Client: My target is a bacterial DUF433 domain-containing protein: MATAIDIGTLITQSPEVCDGRPRVAGTGVTVMRIAGWHRLGSNPEEIARKTGLTLAQIHAALAYYHANQETIDSDLDHEASEYDRLANEHRPKQR

The starting minibinder is: SLLSLLSPEELALWKQALALAEEFKKLLRSFRFGELEGVLRRAERIRDAMFEYVREHPGDSKEAEARREKADEAEEILENMQMVHAEIMAAQ

In silico complex, binder last:
């Protein structure tokens, strides 16, 4: 039977995993991915089913996201912009 | 390091996931959009194989954590490629 969890330990960073981005400890599920699904309207139960994570882990990731929202939103927006750049780069120019 | 915790078979799967991501980018750069789906299907099979190792070897050991961490990374790579493919198909 597990003892009480220090929820501050549920989120971690290390340079060898996910390029150092914050993630759920012991997994490769980043806060950024969970935040992305959250921004698209997924609730914590849907995210739990998708990832196999516990609700405690998901709520910890969402708390981390809200505490660091500007940084993580910037990373999400940058990723979306990179996909747009790649699509435009490989598209024939209209002129 | 983390990769030294994977078996040779798992490391090979991870390297194949990376190679398929590179192949996907090359197809994008050369406008070979009709070949993207084949790369995605192969990447899906690699992701599934990595998760089979995760499912068969549960626990809290360093090896189990490394396995989950890399399988989840491979899934993120695949999801990103699927999103790009969907955007291309919507624009066609």
């Amino acid at each position: 039977m597990a003892t009480a969890i220090d929820i501050g330990t549920l989120i971690t960073q290390s340079p060898e995993v996910c390029d150092g981005r914050p993630r759920v400890a012991g997994t490769g599920v980043t806060v950024m991915r969970i935040a992305g699904w959250h921004r698209l309207g997924s609730n914590p139960e849907e995210i739990a089913r998708k990832t196999g994570l516990t609700l405690a882990q998901i709520h910890a990731a969402l708390a981390y996201y809200h505490a660091n929202q500007e940084t993580i939103d910037s990373d999400l927006d940058h990723e979306a912009s990179e996909y747009d750049r790649l699509a435009n780069e490989h598209r024939p120019k209209q002129r | 390091s983390l990769l030294s915790l994977l078996s040779p078979e798992e490391l090979a799967l991870w390297k194949q996931a990376l190679a398929l991501a590179e192949e996907f980018k090359k197809l994008l750069r050369s406008f070979r959009f009709g070949e993207l789906e084949g790369v995605l299907r192969r990447a899906e099979r690699i992701r599934d194989a990595m998760f089979e190792y995760v499912r068969e070897h549960p626990g809290d050991s360093k090896e189990a954590e490394a396995r989950r961490e890399k399988a989840d990374e491979a899934e993120e790579i695949l999801e990103n490629m699927q999103m790009v493919h969907a955007e291309i198909m919507a624009a066609q």

Where do they meet?

Consultant: Binder helix 3 runs from the target's loops around V17, R21 and G26 to V29, past target R33, to target Y83 and D84. Binder F31 and F33 rest against target H90. All the structures and binding shifts here come from computer predictions of the interface, with nothing measured.

Client: With that as the template, the first step changes the binder by S1Q. S1 is in a loop and only grazes target E16.

Consultant: Computed binding goes down. The variant has no reliable placement, and so faint a contact doesn't explain why.

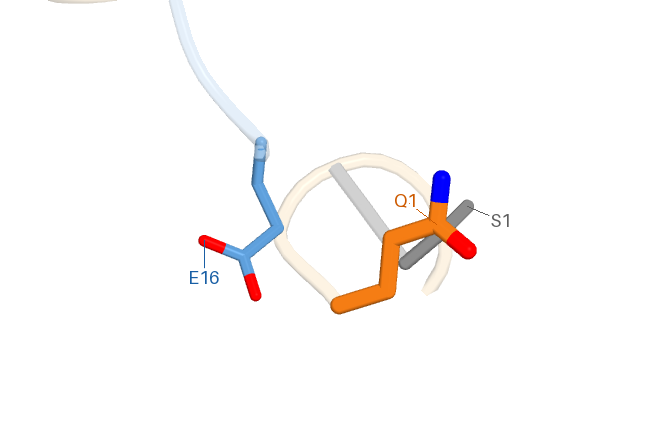
S1Q beside target E16, with the old side chain gray, the new one orange and target residues blue. Dashes in these pictures mark polar contacts in a single prediction; some don't hold up in repeat predictions, and the text doesn't count them.

Client: What about E75Q, on helix 3? E75 just brushes target R33.

Consultant: That sends computed binding down and leaves the pose uncertain. Removing a negative charge near the arginine may be the cost.

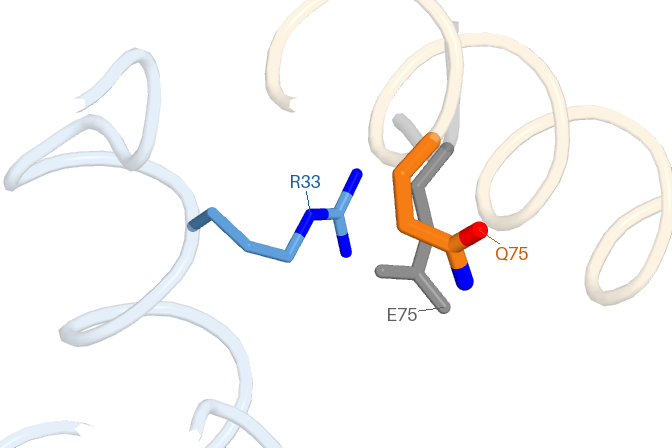
E75Q beside target R33.

Client: E76D shortens a helix 3 glutamate that forms a salt bridge with target R21, leans on target R33 and sits near the like-charged target E79.

Consultant: Computed binding goes down, with no dependable pose. Aspartate keeps the charge but perhaps cannot reach R21.

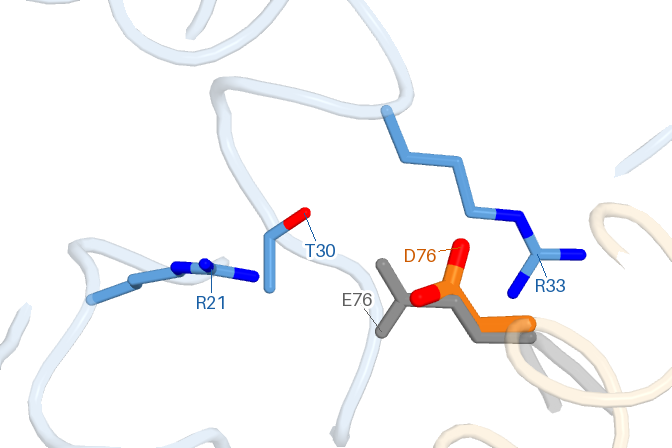
E76D with target R21, T30 and R33.

Client: And E75A, trimming the glutamate that skims target R33?

Consultant: Down goes computed binding. The geometry is unresolved, but alanine, like glutamine, offers the arginine no charge to pair with.

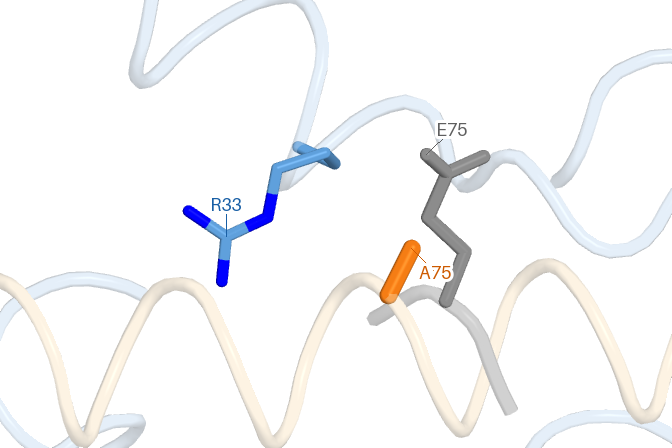
E75A beside target R33.

Client: Next is E69N. On helix 3, E69 lies against target V17, G26 and T27 and pairs with target R23.

Consultant: It takes computed binding down, and no clear pose emerges. A shorter polar side chain may cover that loop surface poorly.

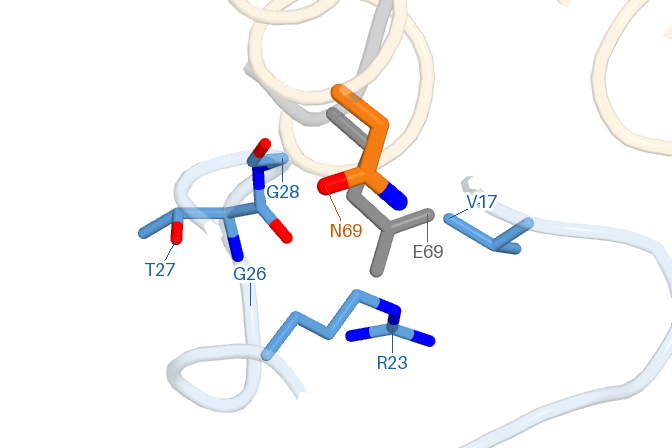
E69N with target V17, R23, G26 and T27.

Client: S1R puts a positive charge where serine hardly reaches target E16. What happens?

Consultant: Computed binding goes down despite the opposite charges. There is no trustworthy pose to supply a reason.

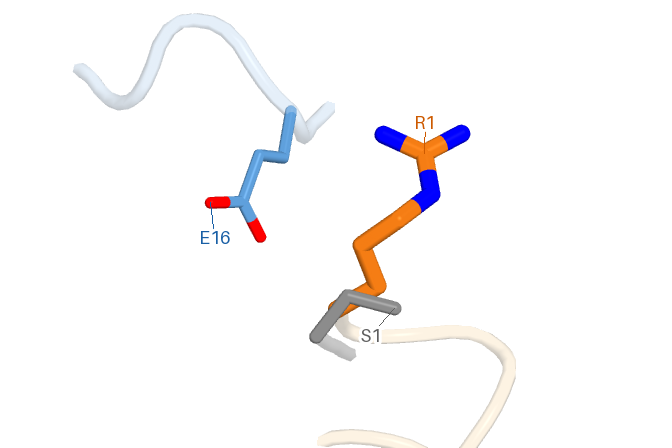
S1R beside target E16.

Client: How about D72E? This helix 3 aspartate sits against target G28 and V29 and hydrogen bonds to the G28 backbone, while its own backbone bonds to target R33.

Consultant: Computed binding moves down, and the placement becomes doubtful. The extra methylene probably spoils a close fit against the target's backbone.

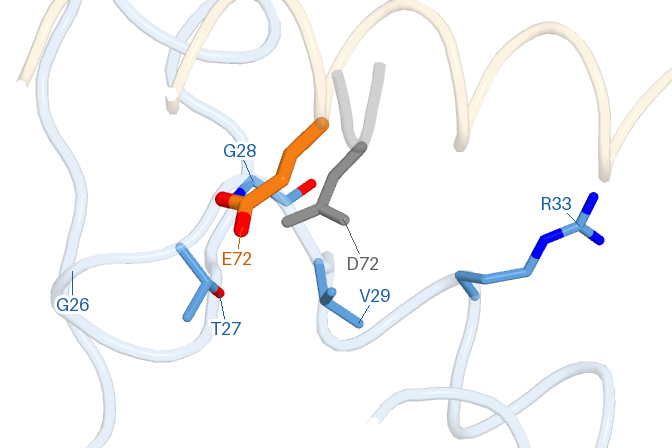
D72E with target G28, V29 and R33.

Client: R68F replaces a helix 3 arginine that hydrogen bonds to the backbone of target G26.

Consultant: Here computed binding goes down, without a settled pose. A phenyl ring cannot donate that hydrogen bond, which may be why.

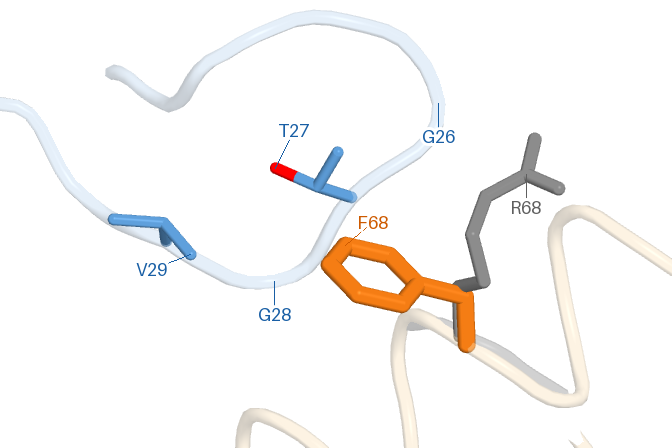
R68F laid onto the earlier design's pose, with target G26 to V29.

Client: E75D shortens the glutamate that lightly touches target R33. How does it fare?

Consultant: Computed binding goes up sharply, and this becomes the template. D75 makes a salt bridge and a backbone hydrogen bond with R33. Binder E79 gains packing and a hydrogen bond with target W37, while binder E69 loses contact with target G26. Given the glutamine and alanine results, this position seems to want a negative charge held close to the helix.

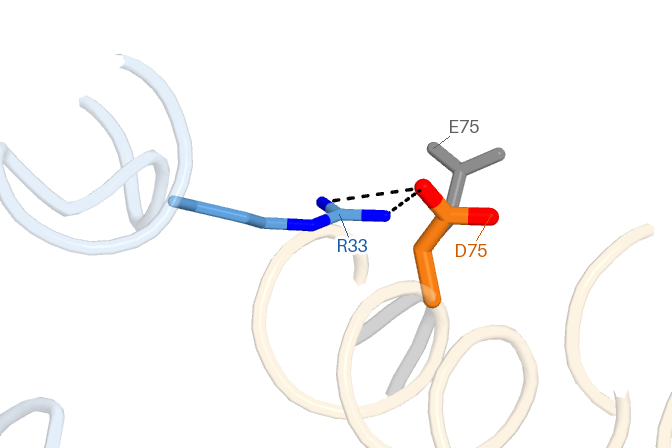
E75D beside target R33.

Client: Then E79K? Binder E79, a turn further along, has those contacts with target W37 and a salt bridge to target R33.

Consultant: Computed binding goes far down, with no credible pose. Lysine would likely repel the arginine that glutamate attracts.

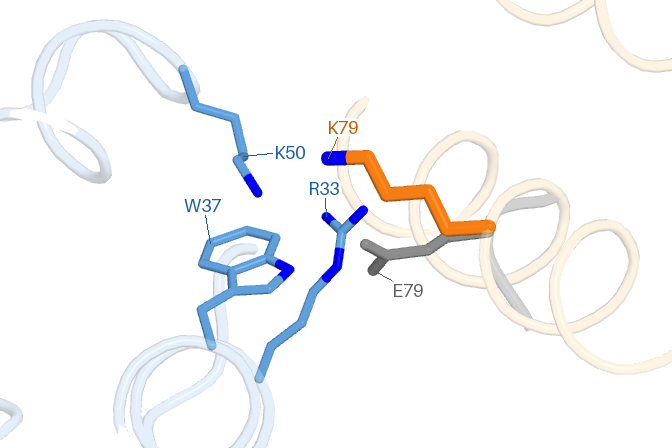
E79K laid onto the earlier design's pose, with target R33, W37 and K50.

Client: E76Y puts a ring in place of the acid that pairs with target R21 and rests on target R33.

Consultant: That drives computed binding steeply down. The binder shifts, and Y76 only grazes target E82. Binder F31 leaves target H90 and R91, and binder E65 leaves target G26. The R21 bridge may help hold the whole binder in register.

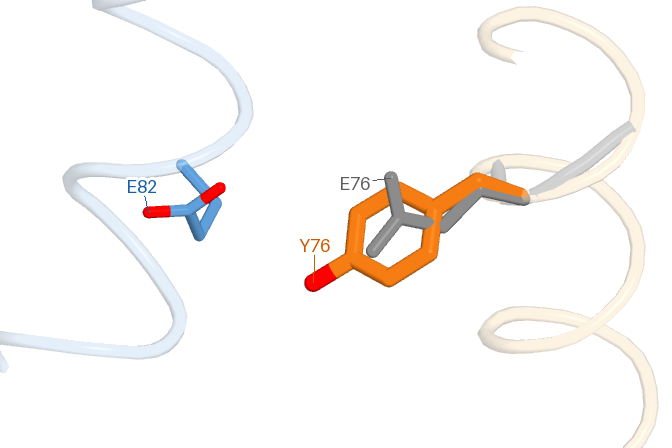
E76Y with target E82, the old binder laid onto the new pose.

Client: What of E79Q, swapping the acid that engages target R33 and W37 for an amide?

Consultant: Computed binding goes down a long way, and the pose is uncertain. Glutamine has nearly the same shape and can still hydrogen bond, so the missing charge is the likely cause.

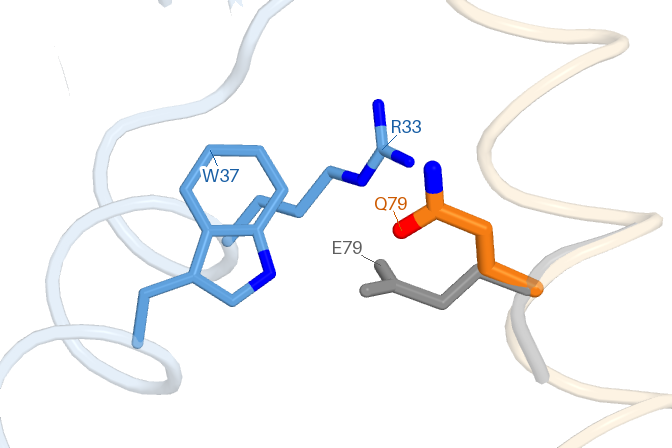
E79Q laid onto the earlier design's pose, with target R33 and W37.

Client: E87R reverses a charge late in helix 3, where E87 sits near target D84.

Consultant: Computed binding goes up, and the change joins E75D in the template. R87 forms a salt bridge with D84, plausibly turning repulsion into attraction. Elsewhere, binder R68 trades its bond to the target G26 backbone for one to the target T51 backbone and settles against target T27. Binder E69 regains target G26.

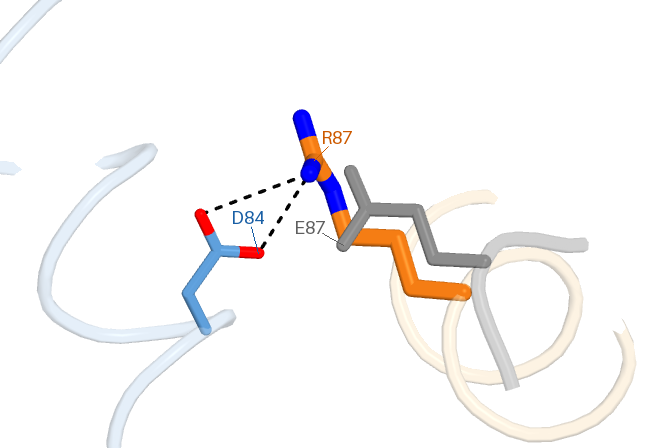
E87R beside target D84.

Client: And R68Y, with that arginine now touching target T27 and T51?

Consultant: It pulls computed binding down heavily, leaving no reliable placement. Both aromatics fare poorly here, suggesting that the site suits arginine's flexible reach and hydrogen bond donors.

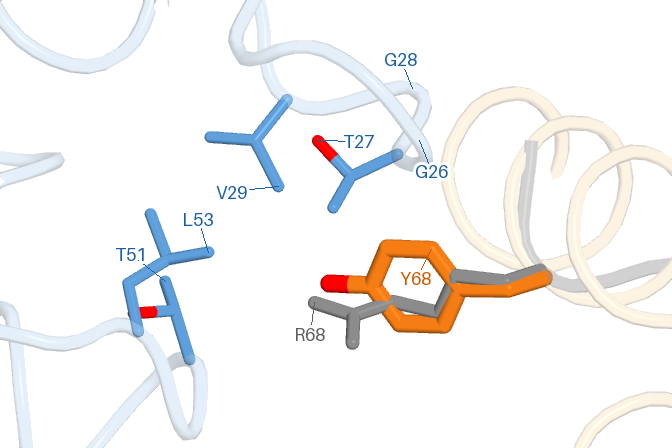
R68Y laid onto the earlier design's pose, with target T27, T51 and L53.

Client: E79W brings a large ring to the position facing target R33 and W37. What follows?

Consultant: Computed binding goes down. In a shifted pose, W79 lies against target M32, R33, W37 and L76 and hydrogen bonds to the R33 backbone. Binder K25, Q82 and M83 pick up contacts, but binder L2 loses target E16 and binder E65 loses target G26. The added packing may partly offset the lost salt bridge, in a way lysine and glutamine cannot.

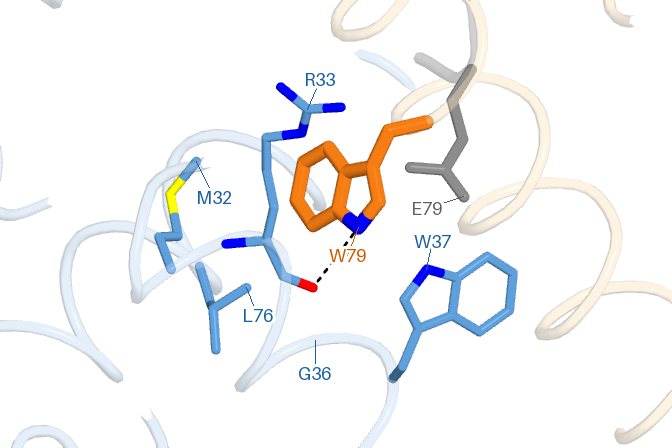
E79W with target M32, R33, W37 and L76.

Client: How about E73L? On helix 3, E73 touches target C18 and hydrogen bonds to its backbone.

Consultant: Computed binding goes down sharply. The binder moves, L73 scarcely reaches target R21, and binder L2 and R68 lose their hydrogen bonds to the target. Leucine's side chain cannot bond to the C18 backbone, so an anchor is probably gone.

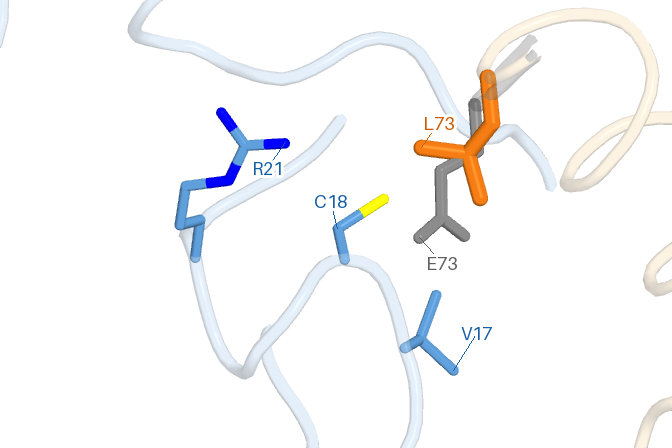
E73L with target V17, C18 and R21.

Client: What does E76L do, placing leucine where glutamate bridges to target R21 and lies against target R33?

Consultant: It sends computed binding far down, and the placement is unclear. With aspartate and tyrosine also falling short, pairing with R21 seems to need both glutamate's charge and its length.

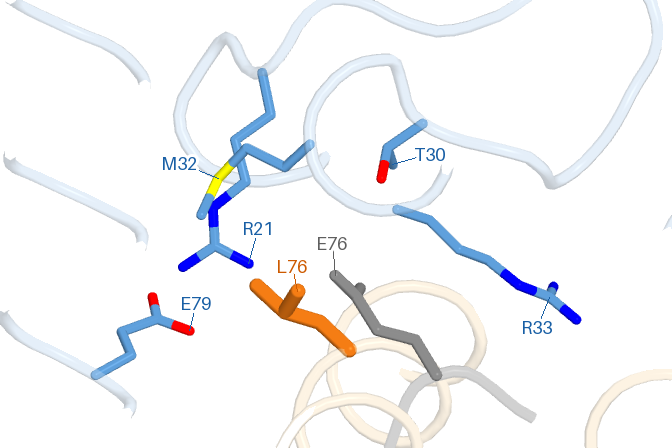
E76L with target R21, T30, M32, R33 and E79.

Client: E69I puts a hydrophobic residue where glutamate meets target V17, G26 and T27 and bridges to target R23.

Consultant: Computed binding goes up by a wide margin, so the template takes this change too. I69 nestles against target V17, T27 and G28. Binder R87 gains contact with target Y83, while binder L2 lets go of target E16. Branched, nonpolar packing seems worth more here than the salt bridge, and asparagine supplies neither.

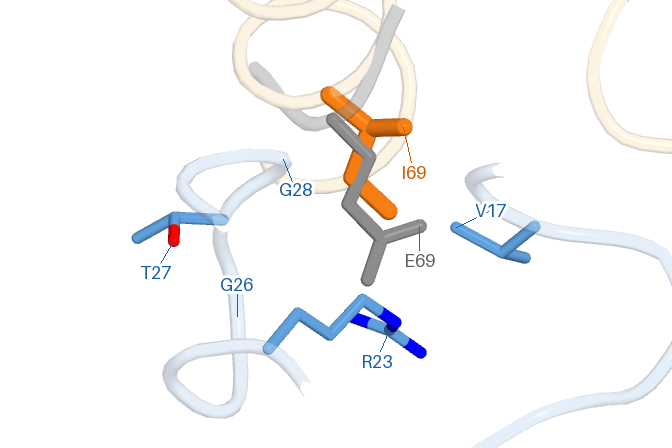
E69I with target V17, R23, T27 and G28.

Client: And E65F, one turn earlier, where glutamate rests on target G26?

Consultant: This brings computed binding down. F65 reaches target V17 as well as G26, but binder R68 loses its bond to target T51, and binder D72 and V84 lose target V29 and L86 respectively. The ring may gain its contact by unsettling others.

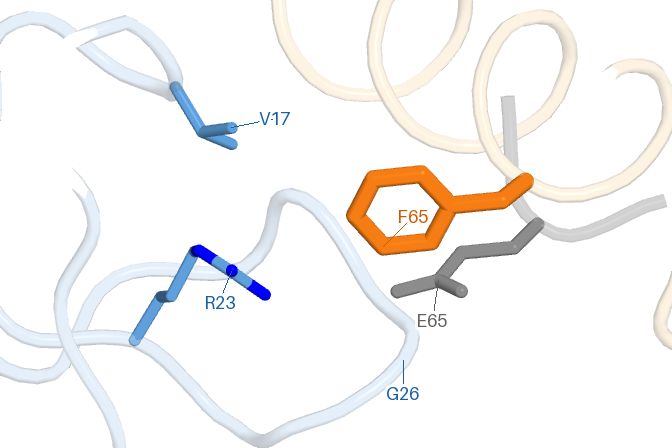
E65F with target V17, R23 and G26.

Client: Which design comes out best overall?

Consultant: The template carrying E69I, E75D and E87R, with a confidently predicted interface and computed binding far above the start: SLLSLLSPEELALWKQALALAEEFKKLLRSFRFGELEGVLRRAERIRDAMFEYVREHPGDSKEAEARRIKADEADEILENMQMVHARIMAAQ

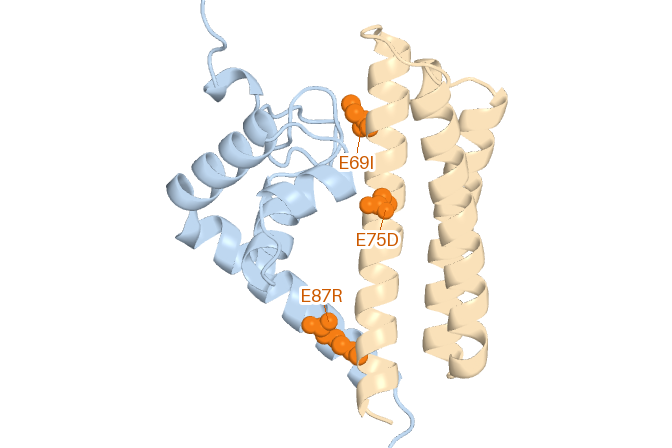
The whole final complex, with the target pale blue, the binder pale orange and side chains that differ from the start as orange spheres.

Client: So what does this target want from a binder?

Consultant: The predictions favor a helix with an acidic middle. Binder D75 and E79 pair with target R33, E79 also bonds to target W37, and binder E76 pairs with target R21. Binder R68, D72 and E73 hydrogen bond to the target's backbone. Length matters: aspartate is preferred at binder positions 72 and 75, and glutamate at 76.

On either side, they favor a branched hydrophobic residue at 69, against target V17 and T27, and a positive one at 87, facing target D84. Binder N80, M83 and V84 gather around target Y83, and binder F31 and F33 cover target H90 to P92, though no step tests those positions.

They argue against aromatics at binder positions 65, 68, 76 and 79, against removing the acids at 73, 75, 76 or 79, and against glutamine or arginine at 1. Extra packing is not enough when it costs the polar contacts that appear to hold the helix in place.